The target is a DUF5615 domain-containing protein from Planctomycetes bacterium RBG_16_59_8. Its site combines a helical face, bearing both hydrophobic and charged side chains, with a strand residue and a neighbouring loop.

Target sequence: MKVKYLLDEQISPGVAEILARSGIDTIAVARSPYAGFDDRSLLSAAVAEGRLLVTYNIDDFTQLFGDCLKEGRPMAGIVFVDVRTIPTSDIRGLAGSLRTLAEKVARGETNPSYGVFLTKKT

Starting sequence of the 76-residue minibinder: SRERLRRLFKKYLKKLFKKDPEILEKYRDEIEELMDEYIEKIEEEGLDPPQVDNAVRLLAYDIYYRMKRKYRKLKQ

Predicted starting complex, target first:
């Protein structure tokens, strides 16, 4: 399985640039037609494009996940990042961790369905 | 099994409410009702074990944040 990412608007496009150099298809919301989308619309876009949605906003997106499950709606995998582990300013740290996750998924070592919590910087 | 799912849910909920025991006590019945509703939906989806762990963790966070928001509004 080849991972594609959709980076929430708070995430620097620089993360997408680094991942792209590693051959990982990544869209940064902030520099895309998705800029300004609400969370539900962004999740729908991630589903439509087969992308993992990357976000620091665990509160809003876990609520949306619960709503989607109740409604029987399709779900994108969501990658939750802990700001205390990887600050928003740490572009290289986030890109490295997302690359590692993509490699693990490609090897069948991790199932990213519904959600994954990034627990350490690599 | 439903009982395994309930145990996994309670494990995550206990961790999440560790610093907010008053919220857990106030909304215990509502938390258990929502947990049971989510377990039914998980069973309907027929998820593989890794998918179940991911879903339960996310749904436990959802329950936790819903109760925190409810508690915060009550104190206003």
């Amino acid at each position: 399985m080849k991972v594609k990412y959709l980076l929430d608007e708070q995430i620097s496009p620089g993360v997408a640039e680094i991942l792209a150099r590693s051959g990982i298809d990544t869209i940064a919301v902030a520099r895309s037609p998705y800029a300004g989308f609400d969370d539900r619309s962004l999740l729908s876009a991630a589903v439509a494009e087969g992308r993992l949605l990357v976000t620091y906003n665990i509160d809003d997106f876990t609520q949306l996940f619960g709503d989607c499950l109740k409604e029987g709606r399709p779900m994108a995998g969501i990658v939750f990042v802990d700001v205390r582990t990887i600050p928003t300013s740490d572009i290289r740290g986030l890109a490295g961790s997302l690359r590692t996750l993509a490699e693990k998924v490609a090897r069948g070592e991790t199932n990213p369905s519904y959600g994954v919590f990034l627990t350490k910087k690599t | 099994s439903r009982e395994r799912l309930r145990r996994l849910f309670k494990k995550y909920l206990k961790k999440l409410f560790k610093k907010d025991p008053e919220i857990l006590e106030k909304y215990r019945d509502e938390i258990e009702e929502l947990m049971d509703e989510y377990i039914e939906k998980i069973e309907e989806e027929g998820l593989d074990p890794p998918q179940v762990d991911n879903a339960v963790r996310l749904l436990a966070y959802d329950i936790y944040y819903r109760m925190k928001r409810k508690y915060r509004k009550l104190k206003q």

The binder meets this site mainly through its second and third helices. Each design modifies the current lead, the best design so far, and residues belong to the binder unless labelled as the target's. All structures and binding effects are computed rather than measured, and may be mistaken.

## Design 1

What Glu45→Ser/Tyr61→Asn/Arg66→Lys does to predicted binding is weaken it. Ser45 only grazes target Leu69, and Lys66 lacks the arginine's salt bridge to target Asp67. Asn61 still meets target Ile58, Thr62 and Phe117, but offers less nonpolar surface than a ring. Any of these changes could contribute.

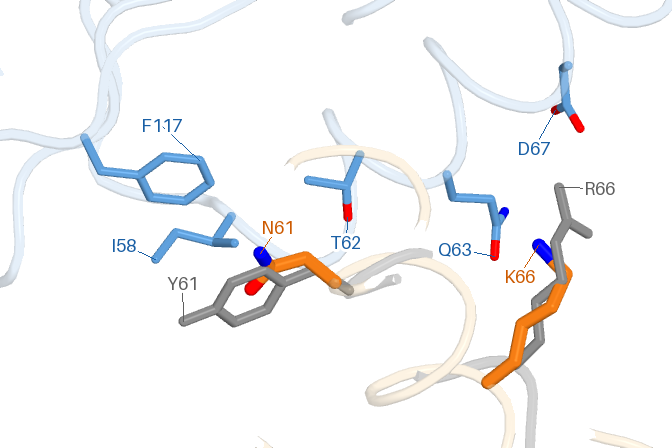
Tyr61→Asn and Arg66→Lys near target Ile58, Gln63, Asp67 and Phe117, with old side chains gray, new ones orange and target residues blue. These views use one predicted model apiece and draw its polar contacts as dashes; only those that persist from model to model count as bonds in the text.

## Design 2

Once Leu34→Thr/Pro50→Gly/Leu59→Asn is made, the modelled interaction is severely undermined. Positions 34 and 50 give up only marginal contacts, whereas Leu59 rests against target Phe65 and Leu69, which asparagine hardly reaches. Lost hydrophobic packing is the likeliest cause, though it is not isolated here.

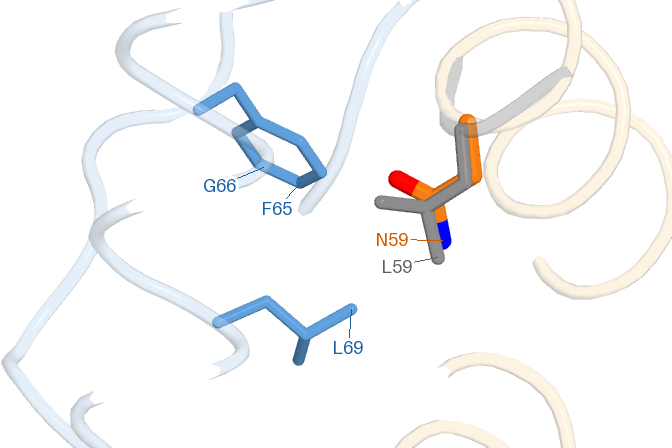
Leu59→Asn beside target Phe65, Gly66 and Leu69.

## Design 3

The Leu59→Gln variant's engagement with the target likely fades sharply. No reliable bound arrangement emerges, so new contacts cannot be described. This single substitution suggests that target Phe65 and Leu69 need a hydrophobic partner, and that a polar amide of similar bulk will not serve.

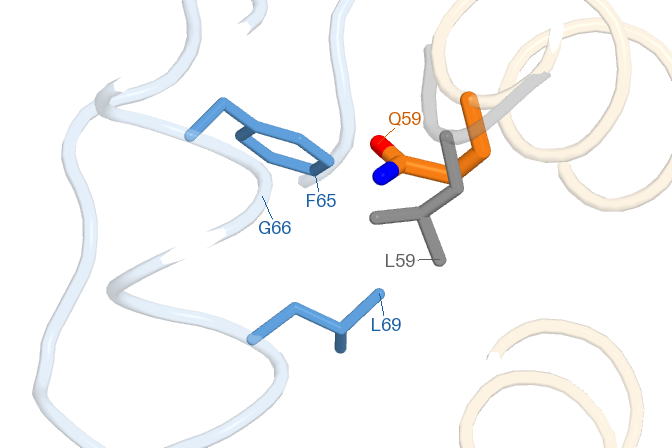
Leu59→Gln with target Phe65, Gly66 and Leu69.

## Design 4

For Tyr65→Phe, the prediction is that binding is flat. Either ring lies against target Ile58 and Asp59, so the hydroxyl appears dispensable. The starting design remains the current lead.

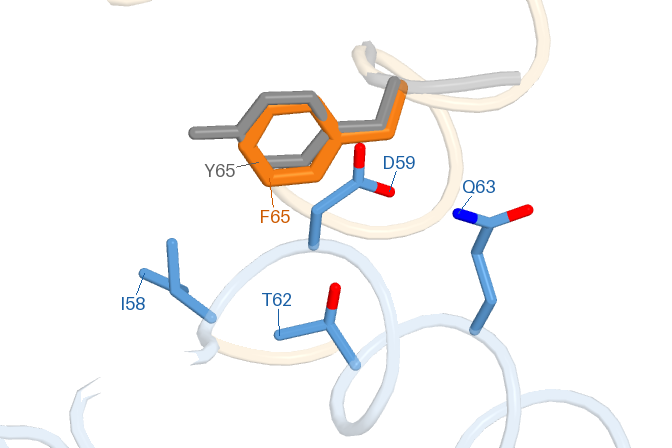
Tyr65→Phe near target Ile58 and Asp59.

## Design 5

What Leu58→Thr does to computed binding is strengthen it. Leucine touches target Phe65, Phe80, Tyr114, Gly115 and Phe117. Threonine keeps the first two, adds target Thr62 and hydrogen-bonds to the backbone of target Gly115, a bond that Asn54 gives up. Elsewhere, Glu37 gains a salt bridge to target Lys70, and Arg66 a hydrogen bond to the backbone of target Gln63. A smaller side chain may let the helices settle more favorably. This becomes the current lead.

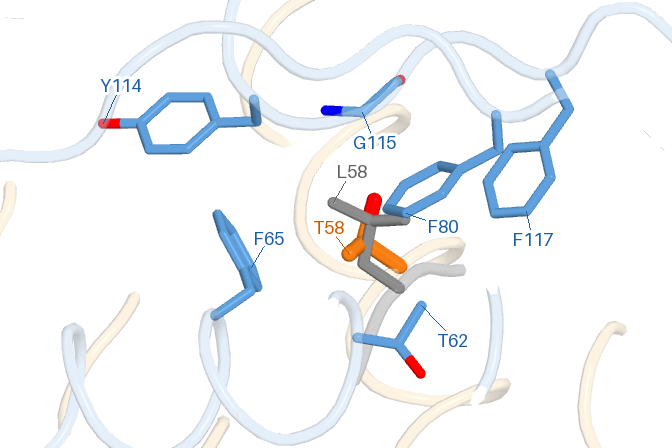
Leu58→Thr among target Thr62, Phe65, Phe80 and Gly115.

## Design 6

With Gln51→His/Thr58→Asn/Asp62→Leu in place, the predicted interaction is greatly undermined. The binder shifts: His51 moves from target Ser113 and Tyr114 to target Gly108, Thr110 and Asn111, while Leu62 trades target Gln63 for Phe65. Asn58 keeps the backbone hydrogen bond but leaves target Thr62, Phe65 and Phe80, and both Glu37 and Tyr38 lose interactions with target Lys70. The new contacts apparently fail to compensate.

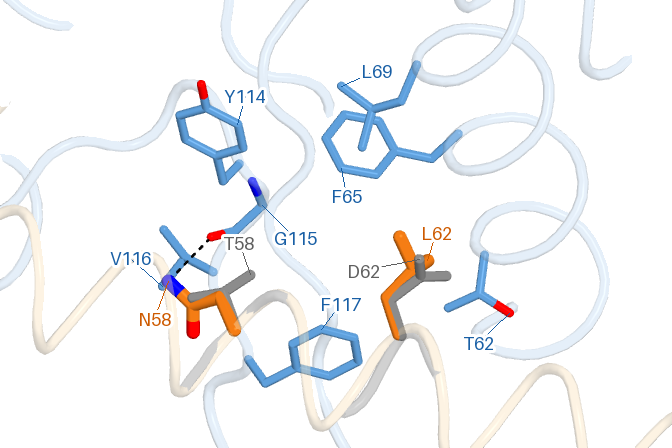
Thr58→Asn and Asp62→Leu near target Thr62, Phe65 and Gly115, with the old binder laid onto the new pose.

## Design 7

The Pro50→Glu/Gln51→Glu/Thr58→Ala variant's engagement likely remains steady. Both glutamates hydrogen-bond to target Asn111, while Ala58 retains only target Phe65 among threonine's partners. Gains on the loop may offset losses at position 58, or smallness may be most of what that position needs. The current lead stands.

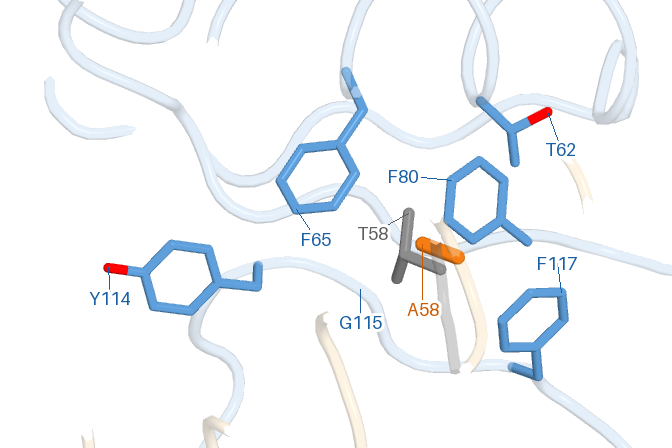
Thr58→Ala among target Thr62, Phe65, Phe80 and Gly115.

## Design 8

The forecast for Leu47→Asn/Arg57→Met/Asp62→Thr is that binding is down. Met57 still lies against target Phe117, and Thr62 adds hydrogen bonds to its existing partners, target Thr62 and Gln63. Asn47, however, loses leucine's contact with target Tyr114. Uncovering that ring is a plausible cost, although the three effects cannot be separated.

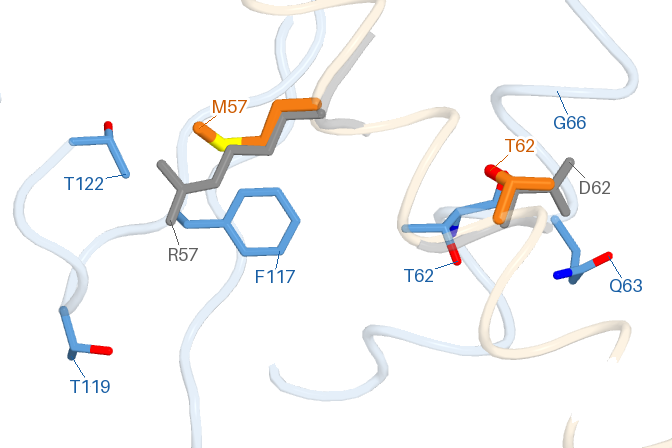
Asp62→Thr and Arg57→Met with target Thr62, Gln63 and Phe117.

## Design 9

The expected effect of Glu37→Lys/Tyr38→Asn is to weaken binding. The charge reversal removes the salt bridge to target Lys70, and losing the ring removes packing against target Gly66 and Lys70. Neither replacement finds a lasting contact, which probably loosens the second helix's hold.

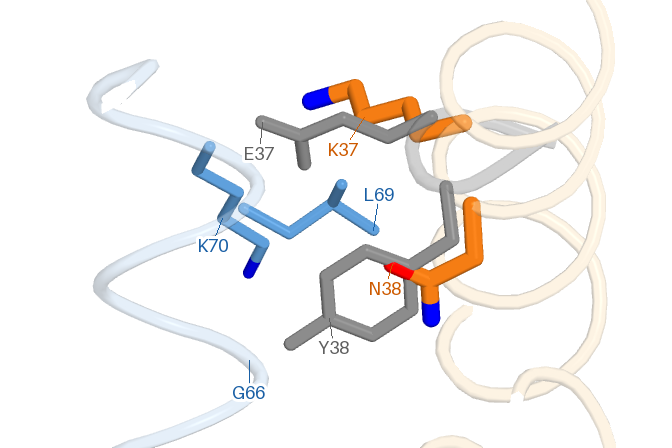
Tyr38→Asn and Glu37→Lys opposite target Gly66, Leu69 and Lys70.

## Design 10

Once Gln51→Glu/Ala60→Ser is made, the modelled interaction is strengthened. Glu51 rests against target Ser113 and Tyr114 without glutamine's hydrogen bond to the serine, and position 60 has no stable target contact before or after. These local contacts do not explain the gain. It may be indirect, since Asn54 now touches target Tyr114 and Thr58 bonds to that residue's backbone. Both substitutions join the current lead.

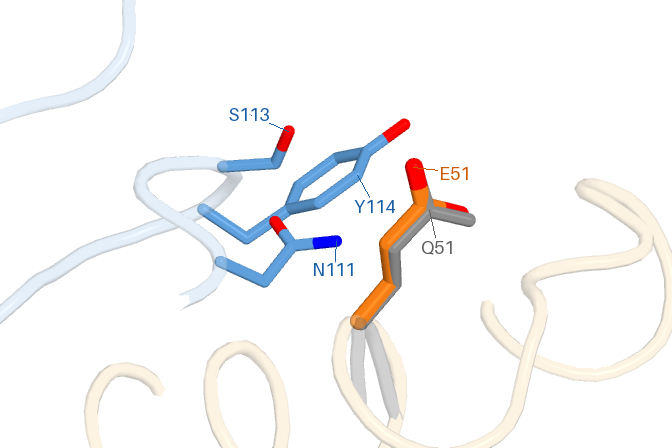
Gln51→Glu beside target Asn111, Ser113 and Tyr114.

## Design 11

Engagement by the Leu34→Tyr/Ile42→Leu/Arg69→Lys variant is expected to hold steady. Position 34 stays peripheral, and Leu42 gains contact with target Leu69. Lys69 keeps the salt bridge to target Asp59 but drops the hydrogen bond to target Gln63, suggesting that charge is the main requirement there. The current lead is unchanged.

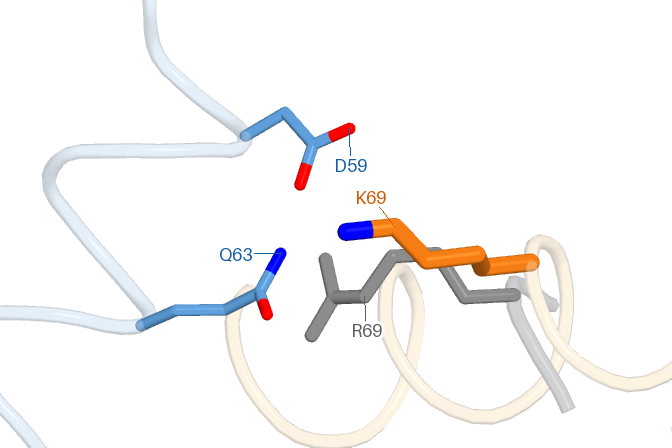
Arg69→Lys with target Asp59 and Gln63.

## Design 12

For Arg66→Met, computed binding is flat. Methionine abandons arginine's contacts with target Gln63 and Asp67, but also removes a positive charge near target Lys70. Lost attraction and relieved repulsion may roughly cancel. Arg66 stays.

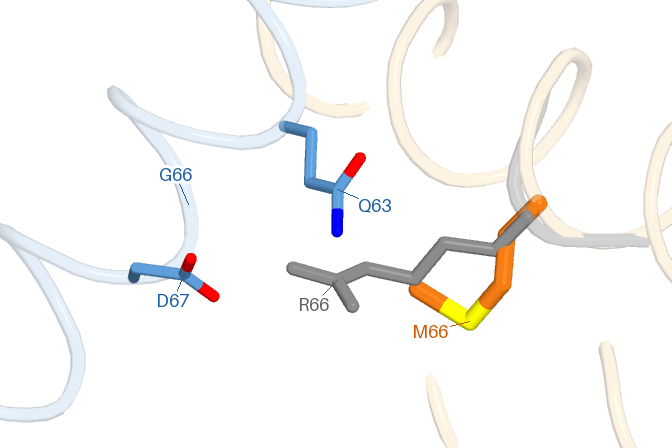
Arg66→Met near target Gln63, Gly66 and Asp67.

## Design 13

What Asp62→Ser does to predicted binding is leave it about as it is. Serine gives up target Gln63 but stays against target Thr62 and hydrogen-bonds to its backbone. A negative charge seems unnecessary here, though the current lead keeps its aspartate.

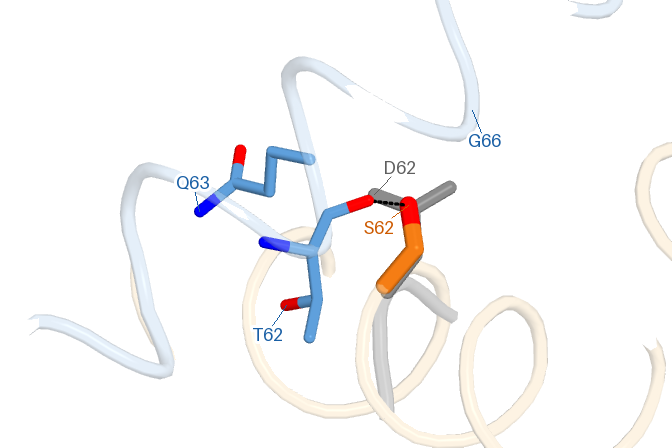
Asp62→Ser beside target Thr62, Gln63 and Gly66.

## Design 14

After Glu51→Asp/Arg57→Trp/Arg69→Leu, the computed interaction is heavily undermined. Asp51 exchanges target Ser113 for Asn111. Trp57 retains target Phe117 but loses a hydrogen bond to the backbone of target Gly115. Leu69 forfeits both the salt bridge to target Asp59 and the hydrogen bond to target Gln63. These polar losses may outweigh new hydrogen bonds from Tyr61 and Tyr65 to target Asp59.

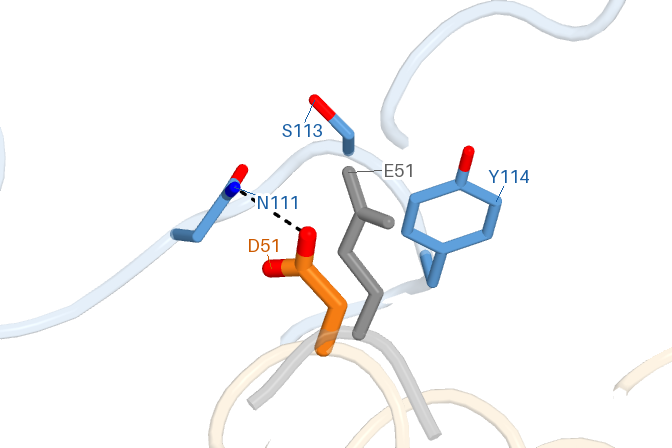
Glu51→Asp with target Asn111, Ser113 and Tyr114.

## Design 15

Made on the current lead, the Tyr65→Phe variant likely engages the target about as well. The ring again covers target Ile58 and Asp59 with or without its hydroxyl, and tyrosine is retained.

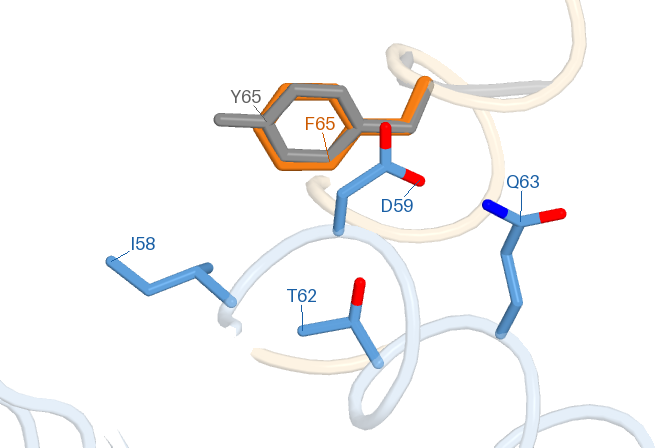
Tyr65→Phe alongside target Ile58, Asp59, Thr62 and Gln63.

## Design 16

The prediction for Lys41→Glu is that binding is level. Glutamate keeps contact with target Leu69 but loses target Lys70, forming no salt bridge despite the opposite charge. The position seems fairly indifferent to charge, and Lys41 stays.

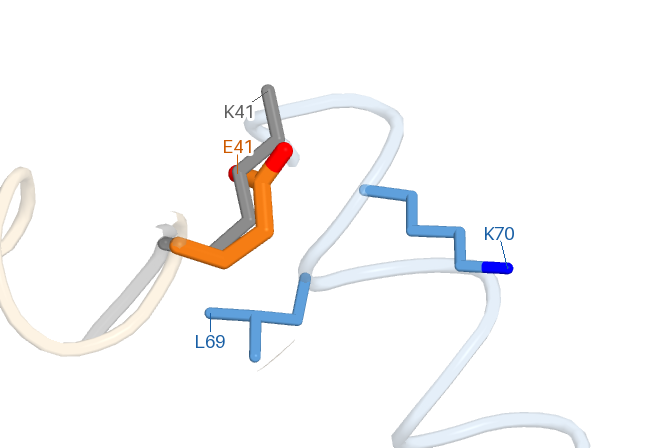
Lys41→Glu near target Leu69 and Lys70.

## Design 17

What Leu34→Arg/Glu45→Leu/Pro50→Glu does to modelled binding is strengthen it. Position 45 switches from target Leu69 to Tyr114, giving that ring a hydrophobic neighbour, while Tyr38 picks up target Leu69. Where proline simply touches target Asn111, Glu50 also bonds to its backbone and reaches target Thr110. Glu51 gains a hydrogen bond to target Asn111 too. Arg34 sits near the like-charged target Lys70, so not every substitution necessarily helps. All three are carried forward.

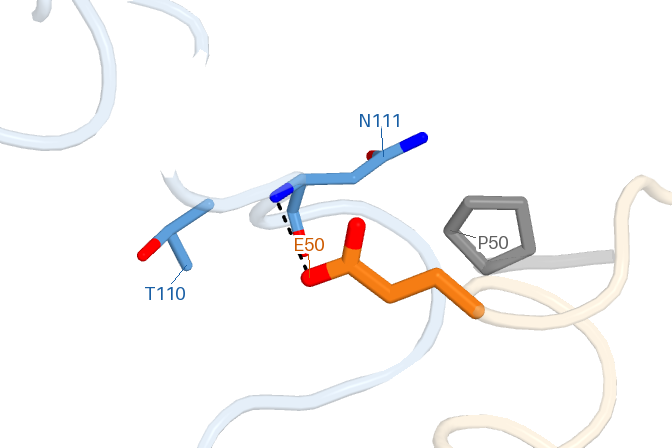
Pro50→Glu beside target Thr110 and Asn111.

## What the target favors

Design 17 is the best overall, carrying Leu34→Arg/Glu45→Leu/Pro50→Glu/Gln51→Glu/Leu58→Thr/Ala60→Ser. It is predicted to bind far better than the starting design, through a confidently modelled interface.

Final sequence: SRERLRRLFKKYLKKLFKKDPEILEKYRDEIEERMDEYIEKIEELGLDPEEVDNAVRTLSYDIYYRMKRKYRKLKQ

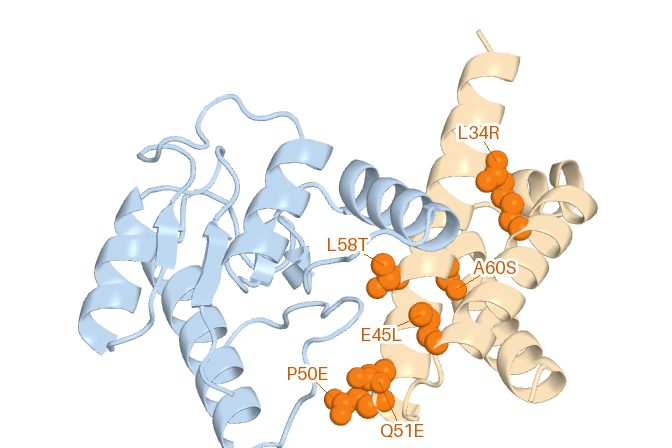
The final complex, with the target pale blue, the binder pale orange and side chains that differ from the start as orange spheres.

The predictions favor a hydrophobic Leu59 against target Phe65 and Leu69, next to a small residue at 58, where threonine combines packing with a hydrogen bond to the target loop's backbone. Both preferences rest on single substitutions.

Combined substitutions suggest the rest: leucines at 45 and 47 against target Tyr114, glutamates at 50 and 51 beside target Asn111, and rings at 38 and 61 along the target's helical face. They also point to an acid at 37 for target Lys70 and a base at 69 for target Asp59. Positions 41, 62 and 66 allow some latitude, and either tyrosine or phenylalanine serves at 65.

The predictions argue most clearly against a polar amide at 59. More tentatively, they disfavor replacing Tyr38, Leu47 or Tyr61 with a small polar residue, or removing the complementary charges at 37 and 69.